Q: How can a small binder satisfy a site that mixes exposed strand backbone, aromatic rings and both kinds of charge? The target is an IrrE N-terminal-like domain-containing protein from Candidatus Moranbacteria.

Target: MKSYEGINLNAEDIAKAIYDGIKEEMPSEFSLIKWTEENLGIRVKISHTDSKEFKPSGLEYFDPARNIFQIWINSKEPEYRQRFTLCHEIAHIIRNSGLKYGFSTGDIYSAWGEERFCERFAAAFLMPKILFRDKWNSITDGDIWKRARLAKFFGVSGDAIYYRAKELKLGNE

Starting minibinder: MDLRVEYEGREYVFKNPILHDGKIVYIQYDDDERTAILAIIEIDPETGEPVVSIVKAHITYPRR

Predicted starting complex, target first:
């Protein structure tokens, strides 16, 4: 069988392309939503819930009656978690729409592959590689607050900083 | 209070709705599939009658 060996853009490459294409000094998750709507020809509605019956961090479905993607965000979680979750949900839309633009999707029935894409995309968009490396190097490793300072700067969790540094091979064990 | 719904050949019994975005919503999670079945009840503005929609949604627990 002939493989689908065409150009295979990973989550990092796609996030960078979108981030750079948004003509703003420091694009936000709202810049990402606007880009998505304008460039993929879709509508997205974000709403928040603090209900005890809402267990996940986020939920996404297509609403055919309104021709709109619905995204629900758990407002009981910290704002930095809500930001990451929102970018994660948008990444689902981008990945699945990317079939029209020749993005590599991997196995569309693989929950692991799609979730890994969306996690990496959200991290790469919120913590762009060059800026992250520059900020990481601007703080001495001996600063016991380094992880917290970076988390505050990027508006993400401390875990997000840890995994991003690992992905970019920054710092030692 | 309980709502019984058939979806893709299975019966679901929904309990404990939430009020969200002006709609009554029942949710049943499927952790293995990372999905949920939603039963969404809203009022048709033209008829004033309740309309029930059943949708399948993705659910997310980011690691970060």
């Amino acid at each position: 069988m002939k493989s689908y060996e065409g150009i295979n853009l990973n989550a990092e490459d796609i996030a960078k392309a979108i981030y750079d294409g948004i003509k703003e000094e420091m694009p936000s998750e709202f810049s990402l939503i606007k880009w998505t709507e304008e460039n993929l020809g879709i509508r997205v509605k974000i709403s928040h819930t603090d209900s005890k019956e809402f267990k996940p961090s986020g939920l996404e479905y297509f609403d055919p009656a309104r021709n709109i993607f619905q995204i629900w965000i758990n407002s009981k979680e910290p704002e930095y978690r809500q930001r990451f979750t929102l970018c994660h949900e948008i990444a689902h839309i981008i990945r699945n729409s990317g079939l029209k633009y020749g993005f590599s999707t991997g196995d569309i029935y693989s929950a692991w592959g799609e979730e890994r894409f969306c996690e990496r995309f959200a991290a790469a968009f919120l913590m762009p590689k060059i800026l992250f490396r520059d900020k990481w190097n601007s703080i001495t490793d001996g600063d016991i607050w380094k992880r917290a300072r970076l988390a505050k700067f990027f508006g993400v969790s401390g875990d997000a900083i840890y995994y991003r540094a690992k992905e970019l091979k920054l710092g030692n064990e | 209070m309980d709502l019984r719904v058939e979806y893709e050949g299975r019966e679901y019994v929904f309990k404990n709705p939430i009020l969200h975005d002006g709609k009554i919503v029942y949710i049943q999670y499927d952790d293995d599939e990372r999905t949920a079945i939603l039963a969404i009840i809203e009022i048709d503005p033209e008829t004033g009658e309740p309309v029930v929609s059943i949708v399948k949604a993705h659910i997310t627990y980011p690691r970060r």

A: Buried polar groups need partners, and nonpolar surfaces need a close fit. Every structure and effect on binding here is computed rather than measured. Swaps are made in the template, the best binder so far, and the residues they contact belong to the target.

Q: What does I59V/T60K do?

A: Binder I59 touches target P56 and L59, while T60 pairs with the S57/G58 backbone, meets H88 and hydrogen-bonds to E89. The design underperforms in silico. Lysine gains a salt bridge to E119 but gives up the E89 bond, and the shorter valine loses L59. Either loss could matter.

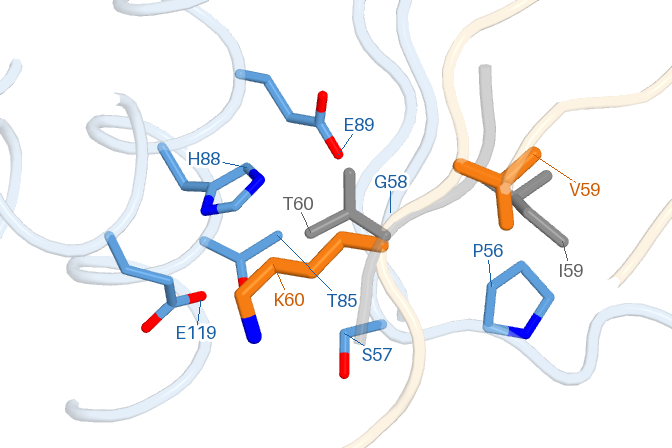
I59V/T60K near target P56, E89 and E119, with old side chains gray, new ones orange and target residues blue. The close-ups each come from a single predicted structure, whose polar contacts are dashed; the text counts only contacts that most of the models share.

Q: And T60K in another pairing, H20L/T60K?

A: Binder H20 hydrogen-bonds to target S47 and rests against T49 and W72, and T60 bonds to E89. The calculation disfavors this pair. Both side-chain bonds disappear, and lysine finds no salt bridge here, probably leaving the losses uncompensated.

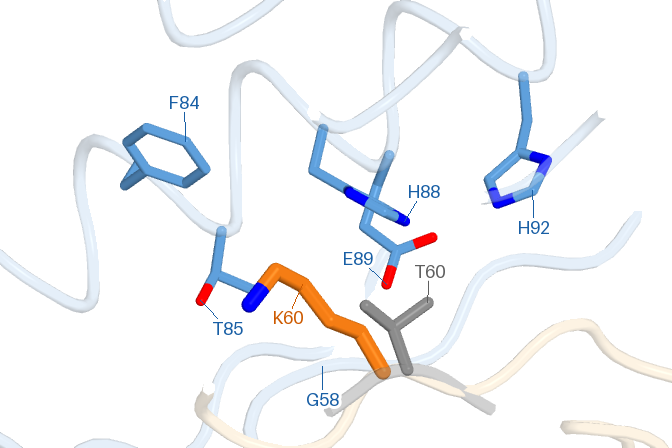
T60K beside target T85, H88 and E89.

Q: What about H20L/Y29P/L38R?

A: Besides H20's bond to S47, this involves binder Y29, bonded to the E53 and K55 backbone, and L38, nestled against target L59, Y61 and W72. It underperforms badly in silico. No reliable pose emerges, so explanations are guesses: proline may disrupt its strand, and arginine brings charge to a nonpolar patch.

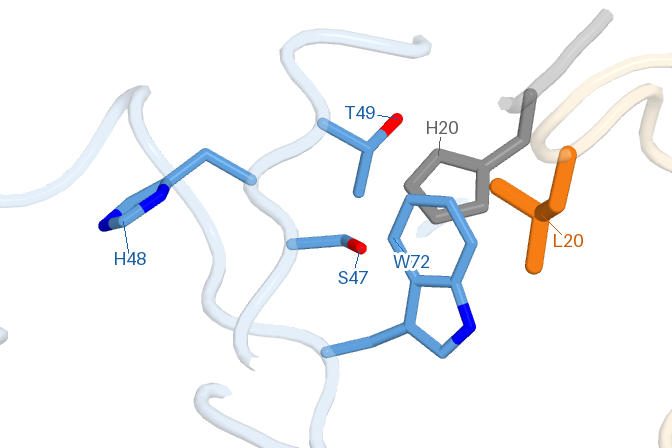
H20L with target S47, T49 and W72.

Q: How does A57Y/I59Y fare?

A: Binder A57 lies against target L59 and Y61, and I59 against P56 and L59. The calculation strongly disfavors it. The binder shifts, Y59 only grazes P56 and W112, and binder H58 loses its backbone bond to E60. Two rings may be too bulky for the paired strand.

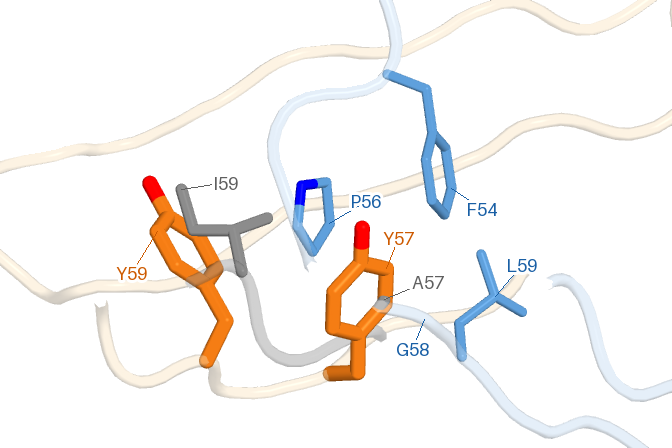
A57Y/I59Y near target P56 and L59, with the old binder overlaid on the new pose.

Q: What happens with I18F/Y29R/Y61M?

A: Binder I18 touches target S51 and E53, Y29 bonds to the nearby backbone, and binder Y61 covers K55 and P56. This design outperforms in silico and becomes the template. F18 additionally reaches F54, M61 keeps K55 and P56, and R29 has no lasting contact. The aromatic pairing plausibly helps, though no swap is isolated.

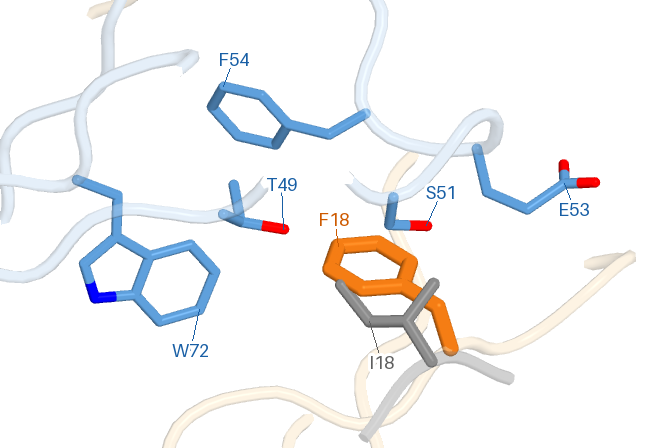
I18F beside target S51, E53 and F54.

Q: And N16R/A57F/T60N?

A: Binder N16 meets target E53, A57 meets L59, and T60 bonds to H88, E89 and the S57/G58 backbone. It is heavily disfavored by the calculation. R16 keeps E53 and F57 adds P56, but the binder moves and N60 loses those bonds. Crowding at 57 is one possible cause.

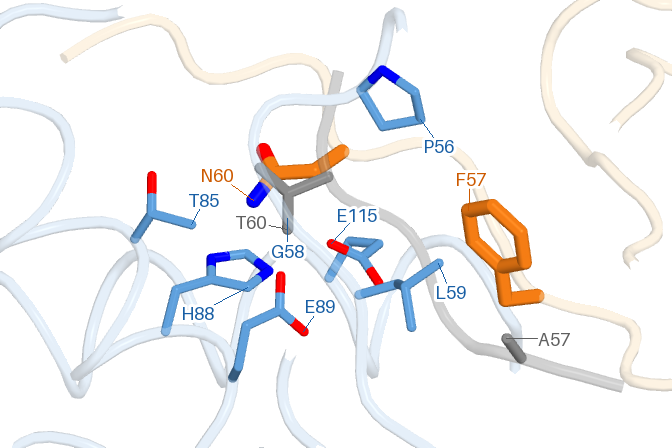
T60N/A57F near target P56, L59 and H88.

Q: What does V55L/T60I/P62Y bring?

A: Binder V55 contacts target Y61, T60 bonds to H88 and E89, and P62 touches P56. The calculation sees about a tie, so the template stays. L55 retains its partner, I60 keeps the backbone pairing, and Y62 makes only glancing contacts. Threonine's hydroxyl seems dispensable in this combination.

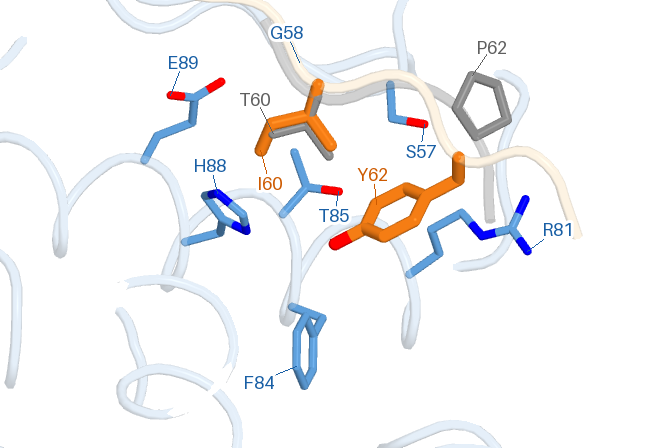
T60I/P62Y near target R81, H88 and E89.

Q: How about P17K/F18L/R64Y?

A: Binder P17 and R64 merely brush target E53 and D159 respectively, while F18 covers S51, E53 and F54. The design underperforms sharply in silico. L18 loses S51, K17 stays peripheral, and Y64 meets R81. Losing the aromatic ring or proline's rigidity may hurt, but the contacts hardly explain so large a drop.

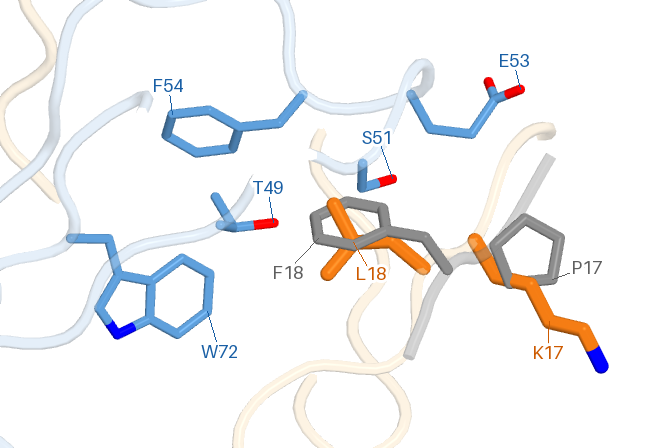
F18L/P17K beside target S51, E53 and F54.

Q: What about R34V/T60K?

A: Binder R34 touches target E115, and T60 still bonds to H88 and E89. The calculation favors this design, making it the template. V34 spreads over A111, W112 and E115, while K60 keeps the backbone pairing, lies along T85 and H88, and bridges to E119. Both changes look useful, but lysine also appears in disfavored designs, so its companion swaps evidently matter.

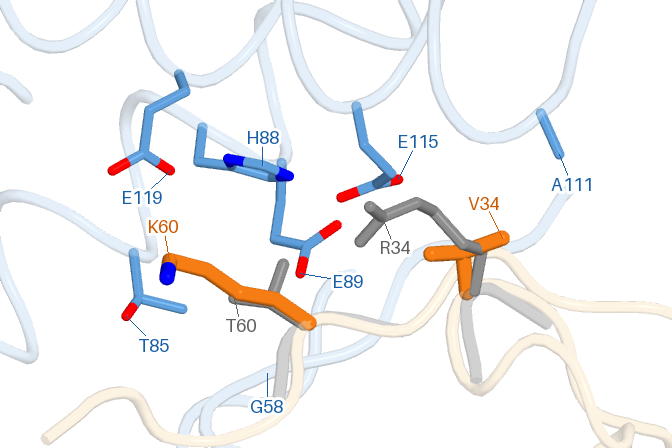
T60K/R34V with target H88, A111, E115 and E119.

Q: And N16E/F18Y/K60R?

A: Binder N16 and F18 both meet target E53, and K60 pairs with E119. In silico, it underperforms by a wide margin. Y18 keeps the ring's contacts, E16 scarcely reaches E53, and R60 retains the bridge but approaches positively charged R81. Like-charge repulsion at either site may contribute.

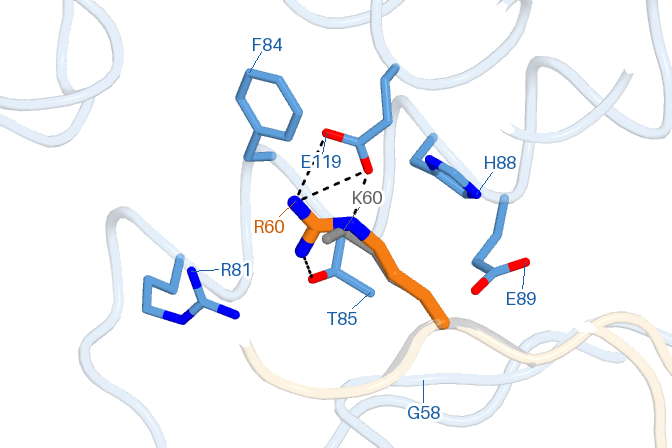
K60R among target R81, F84, T85 and E119.

Q: What comes of E42S/P62T/R63Q?

A: Binder E42 and R63 form salt bridges with target R66 and E119 respectively, and P62 touches P56. The design is disfavored by the calculation. S42 has no steady partner, while T62 and Q63 only skim S57 and R81. The missing charge pairs are a likely cost.

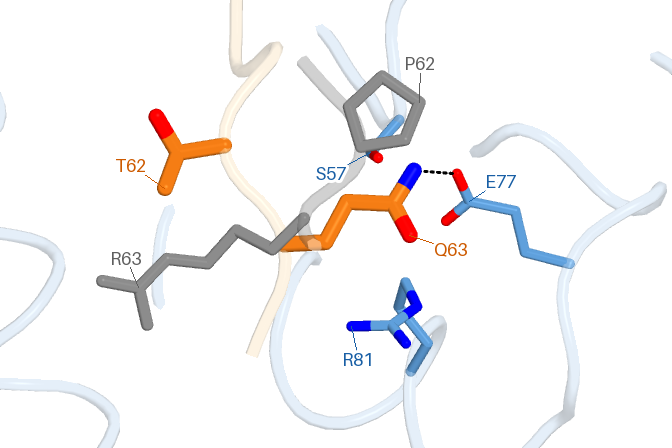
P62T/R63Q near target S57, E77 and R81, with the old binder overlaid on the new pose.

Q: How does H20L/I59V do?

A: Binder H20 bonds to target S47 amid H48, T49 and W72, and I59 spans P56 and L59. It underperforms in silico. Leucine keeps only T49 and W72, and valine only P56, suggesting that the pair thins the interface in two places.

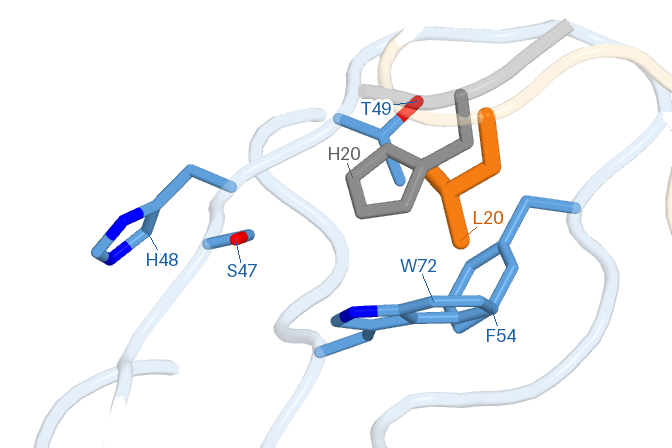
H20L beside target S47, H48, T49 and W72.

Q: And I59V/R63E?

A: Binder I59 spans that same patch, and R63 pairs with target E119. The calculation disfavors the change. Valine holds both P56 and L59 this time, whereas E63 puts a negative charge beside E119, making the charge reversal the likelier culprit.

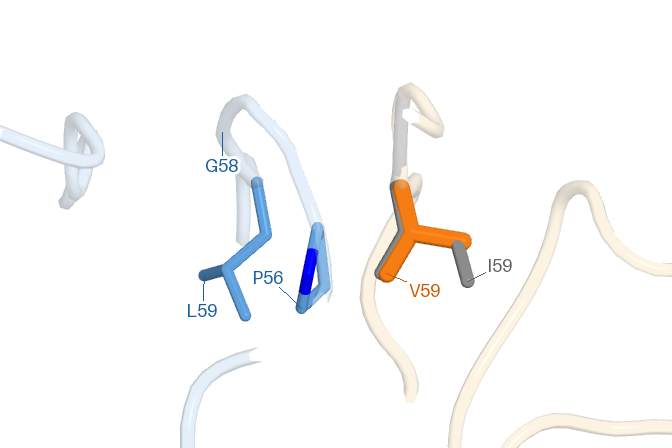
I59V against target P56, G58 and L59.

Q: What about R10E/S53T?

A: Neither binder residue has a steady contact with the target. The result is roughly level in silico, and the template stays. E10 still has no partner and T53 just grazes target P64, consistent with peripheral positions.

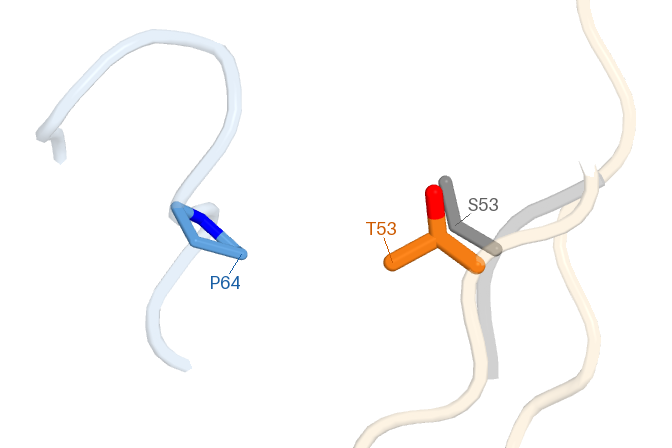
S53T near target P64.

Q: What does F18Y/A57V/I59F do?

A: Binder F18 covers target S51, E53 and F54, A57 lightly brushes L59, E60 and Y61, and I59 meets P56 and L59. The calculation strongly disfavors it. Y18 and V57 keep similar contacts, but F59 loses L59, and binder H58 loses its bonds to E60. Added bulk may pry the strands apart. Tyrosine 18 also recurs in a large drop, so its hydroxyl remains suspect.

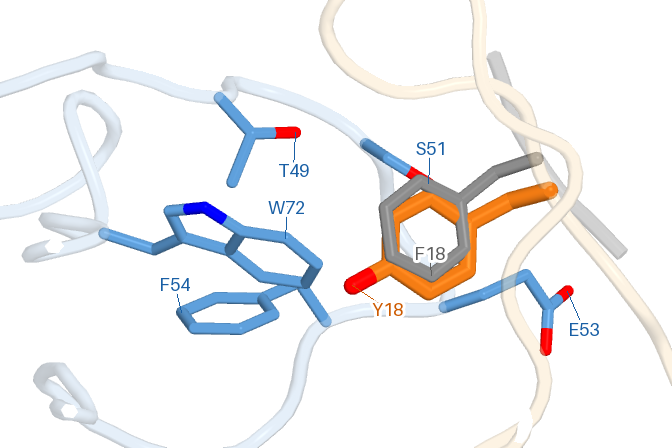
F18Y beside target S51, E53 and F54.

Q: And K60P/M61L?

A: Binder K60 bonds to the target's S57/G58 backbone and bridges to E119, while M61 touches K55 and P56. The calculation has little preference, leaving the template in place. Proline gives up those bonds and rests against G58, H88 and E89, and L61 moves to W112. New packing may offset the losses.

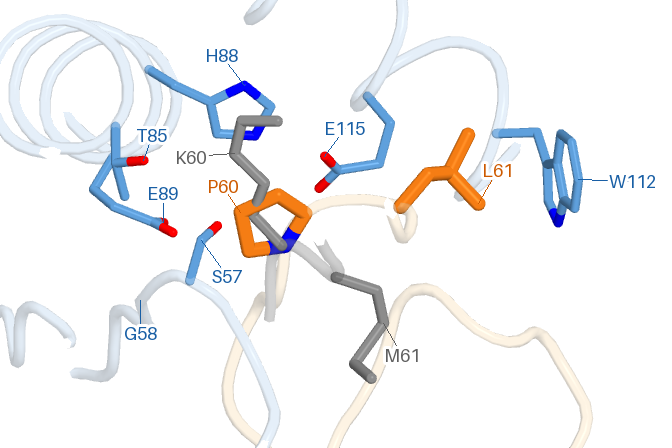
K60P/M61L near target G58, H88, E89 and W112.

Q: How about D21Y/H58M?

A: Binder D21 forms a salt bridge with target K45, and H58 bonds to E60 through both backbone and side chain. This design underperforms in silico. Y21 meets S47 instead, and M58 keeps the backbone bond while adding A111 and E115. The extra packing apparently fails to repay the lost polar interactions.

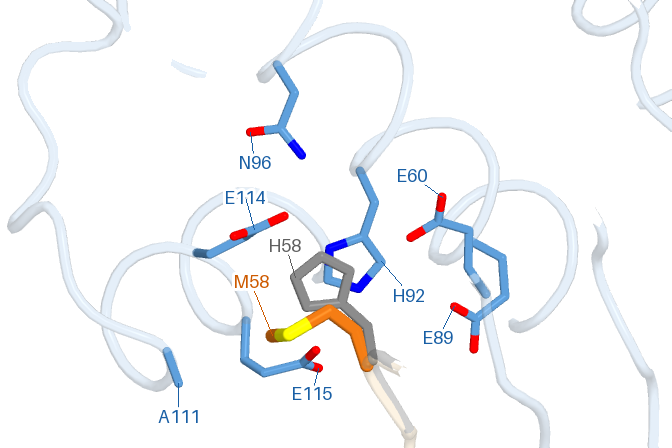
H58M among target E60, H92, A111 and E115.

Q: What happens with V34R/K60T/M61Y?

A: Binder V34 covers target A111, W112 and E115, K60 reaches E119, and M61 touches K55 and P56. Restoring these starting residues is disfavored by the calculation. R34 keeps only E115, T60 trades the bridge for bonds to H88 and E89, and binder Y61 keeps methionine's partners. This supports the joint value of V34 and K60 without separating them.

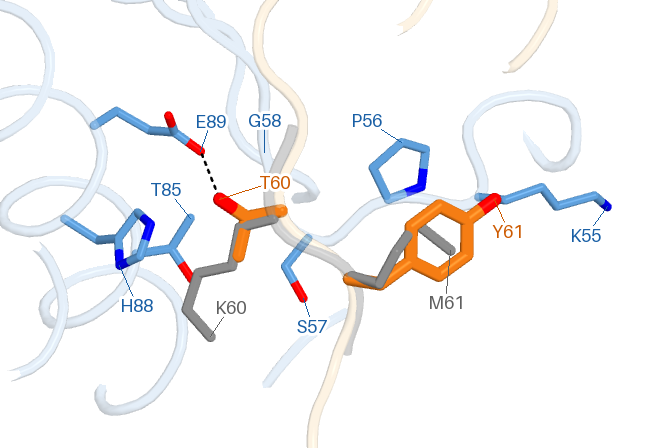
K60T/M61Y near target K55, P56, H88 and E89.

Q: Which design is best overall?

A: The predictions favor the template carrying I18F/Y29R/R34V/T60K/Y61M. It outperforms the start in silico, and its interface is confidently modelled.

Final sequence: MDLRVEYEGREYVFKNPFLHDGKIVYIQRDDDEVTAILAIIEIDPETGEPVVSIVKAHIKMPRR

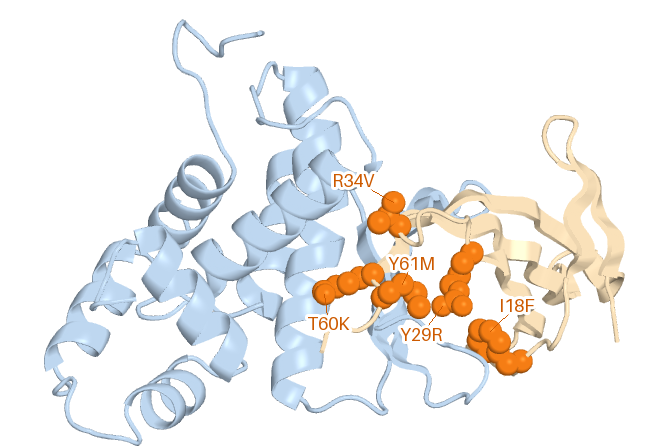
The whole final complex, with the target pale blue, the binder pale orange and side chains that differ from the start as orange spheres.

Q: So what does this target want from a binder?

A: The swaps come in groups, so individual preferences are inferences. The predictions favor a binder strand at positions 58 to 60 paired with the backbone of target S57, G58 and E60. They prefer a small alanine at 57, a hydrogen-bonding histidine at 58 and isoleucine at 59. Lysine at 60 can reach target E119, although uncharged residues there tie in some combinations.

Around that strand, they favor binder F18 against target F54, V34 against A111 and W112, and H20 bonded to S47, with nonpolar L38 retained on target L59, Y61 and W72. Complementary charges complete the site: binder D21, E42 and R63 face target K45, R66 and E119 respectively. Designs tend to be disfavored when they put rings at binder 57 or 59, replace F18 or H20, remove those outer salt bridges or bring like charges together.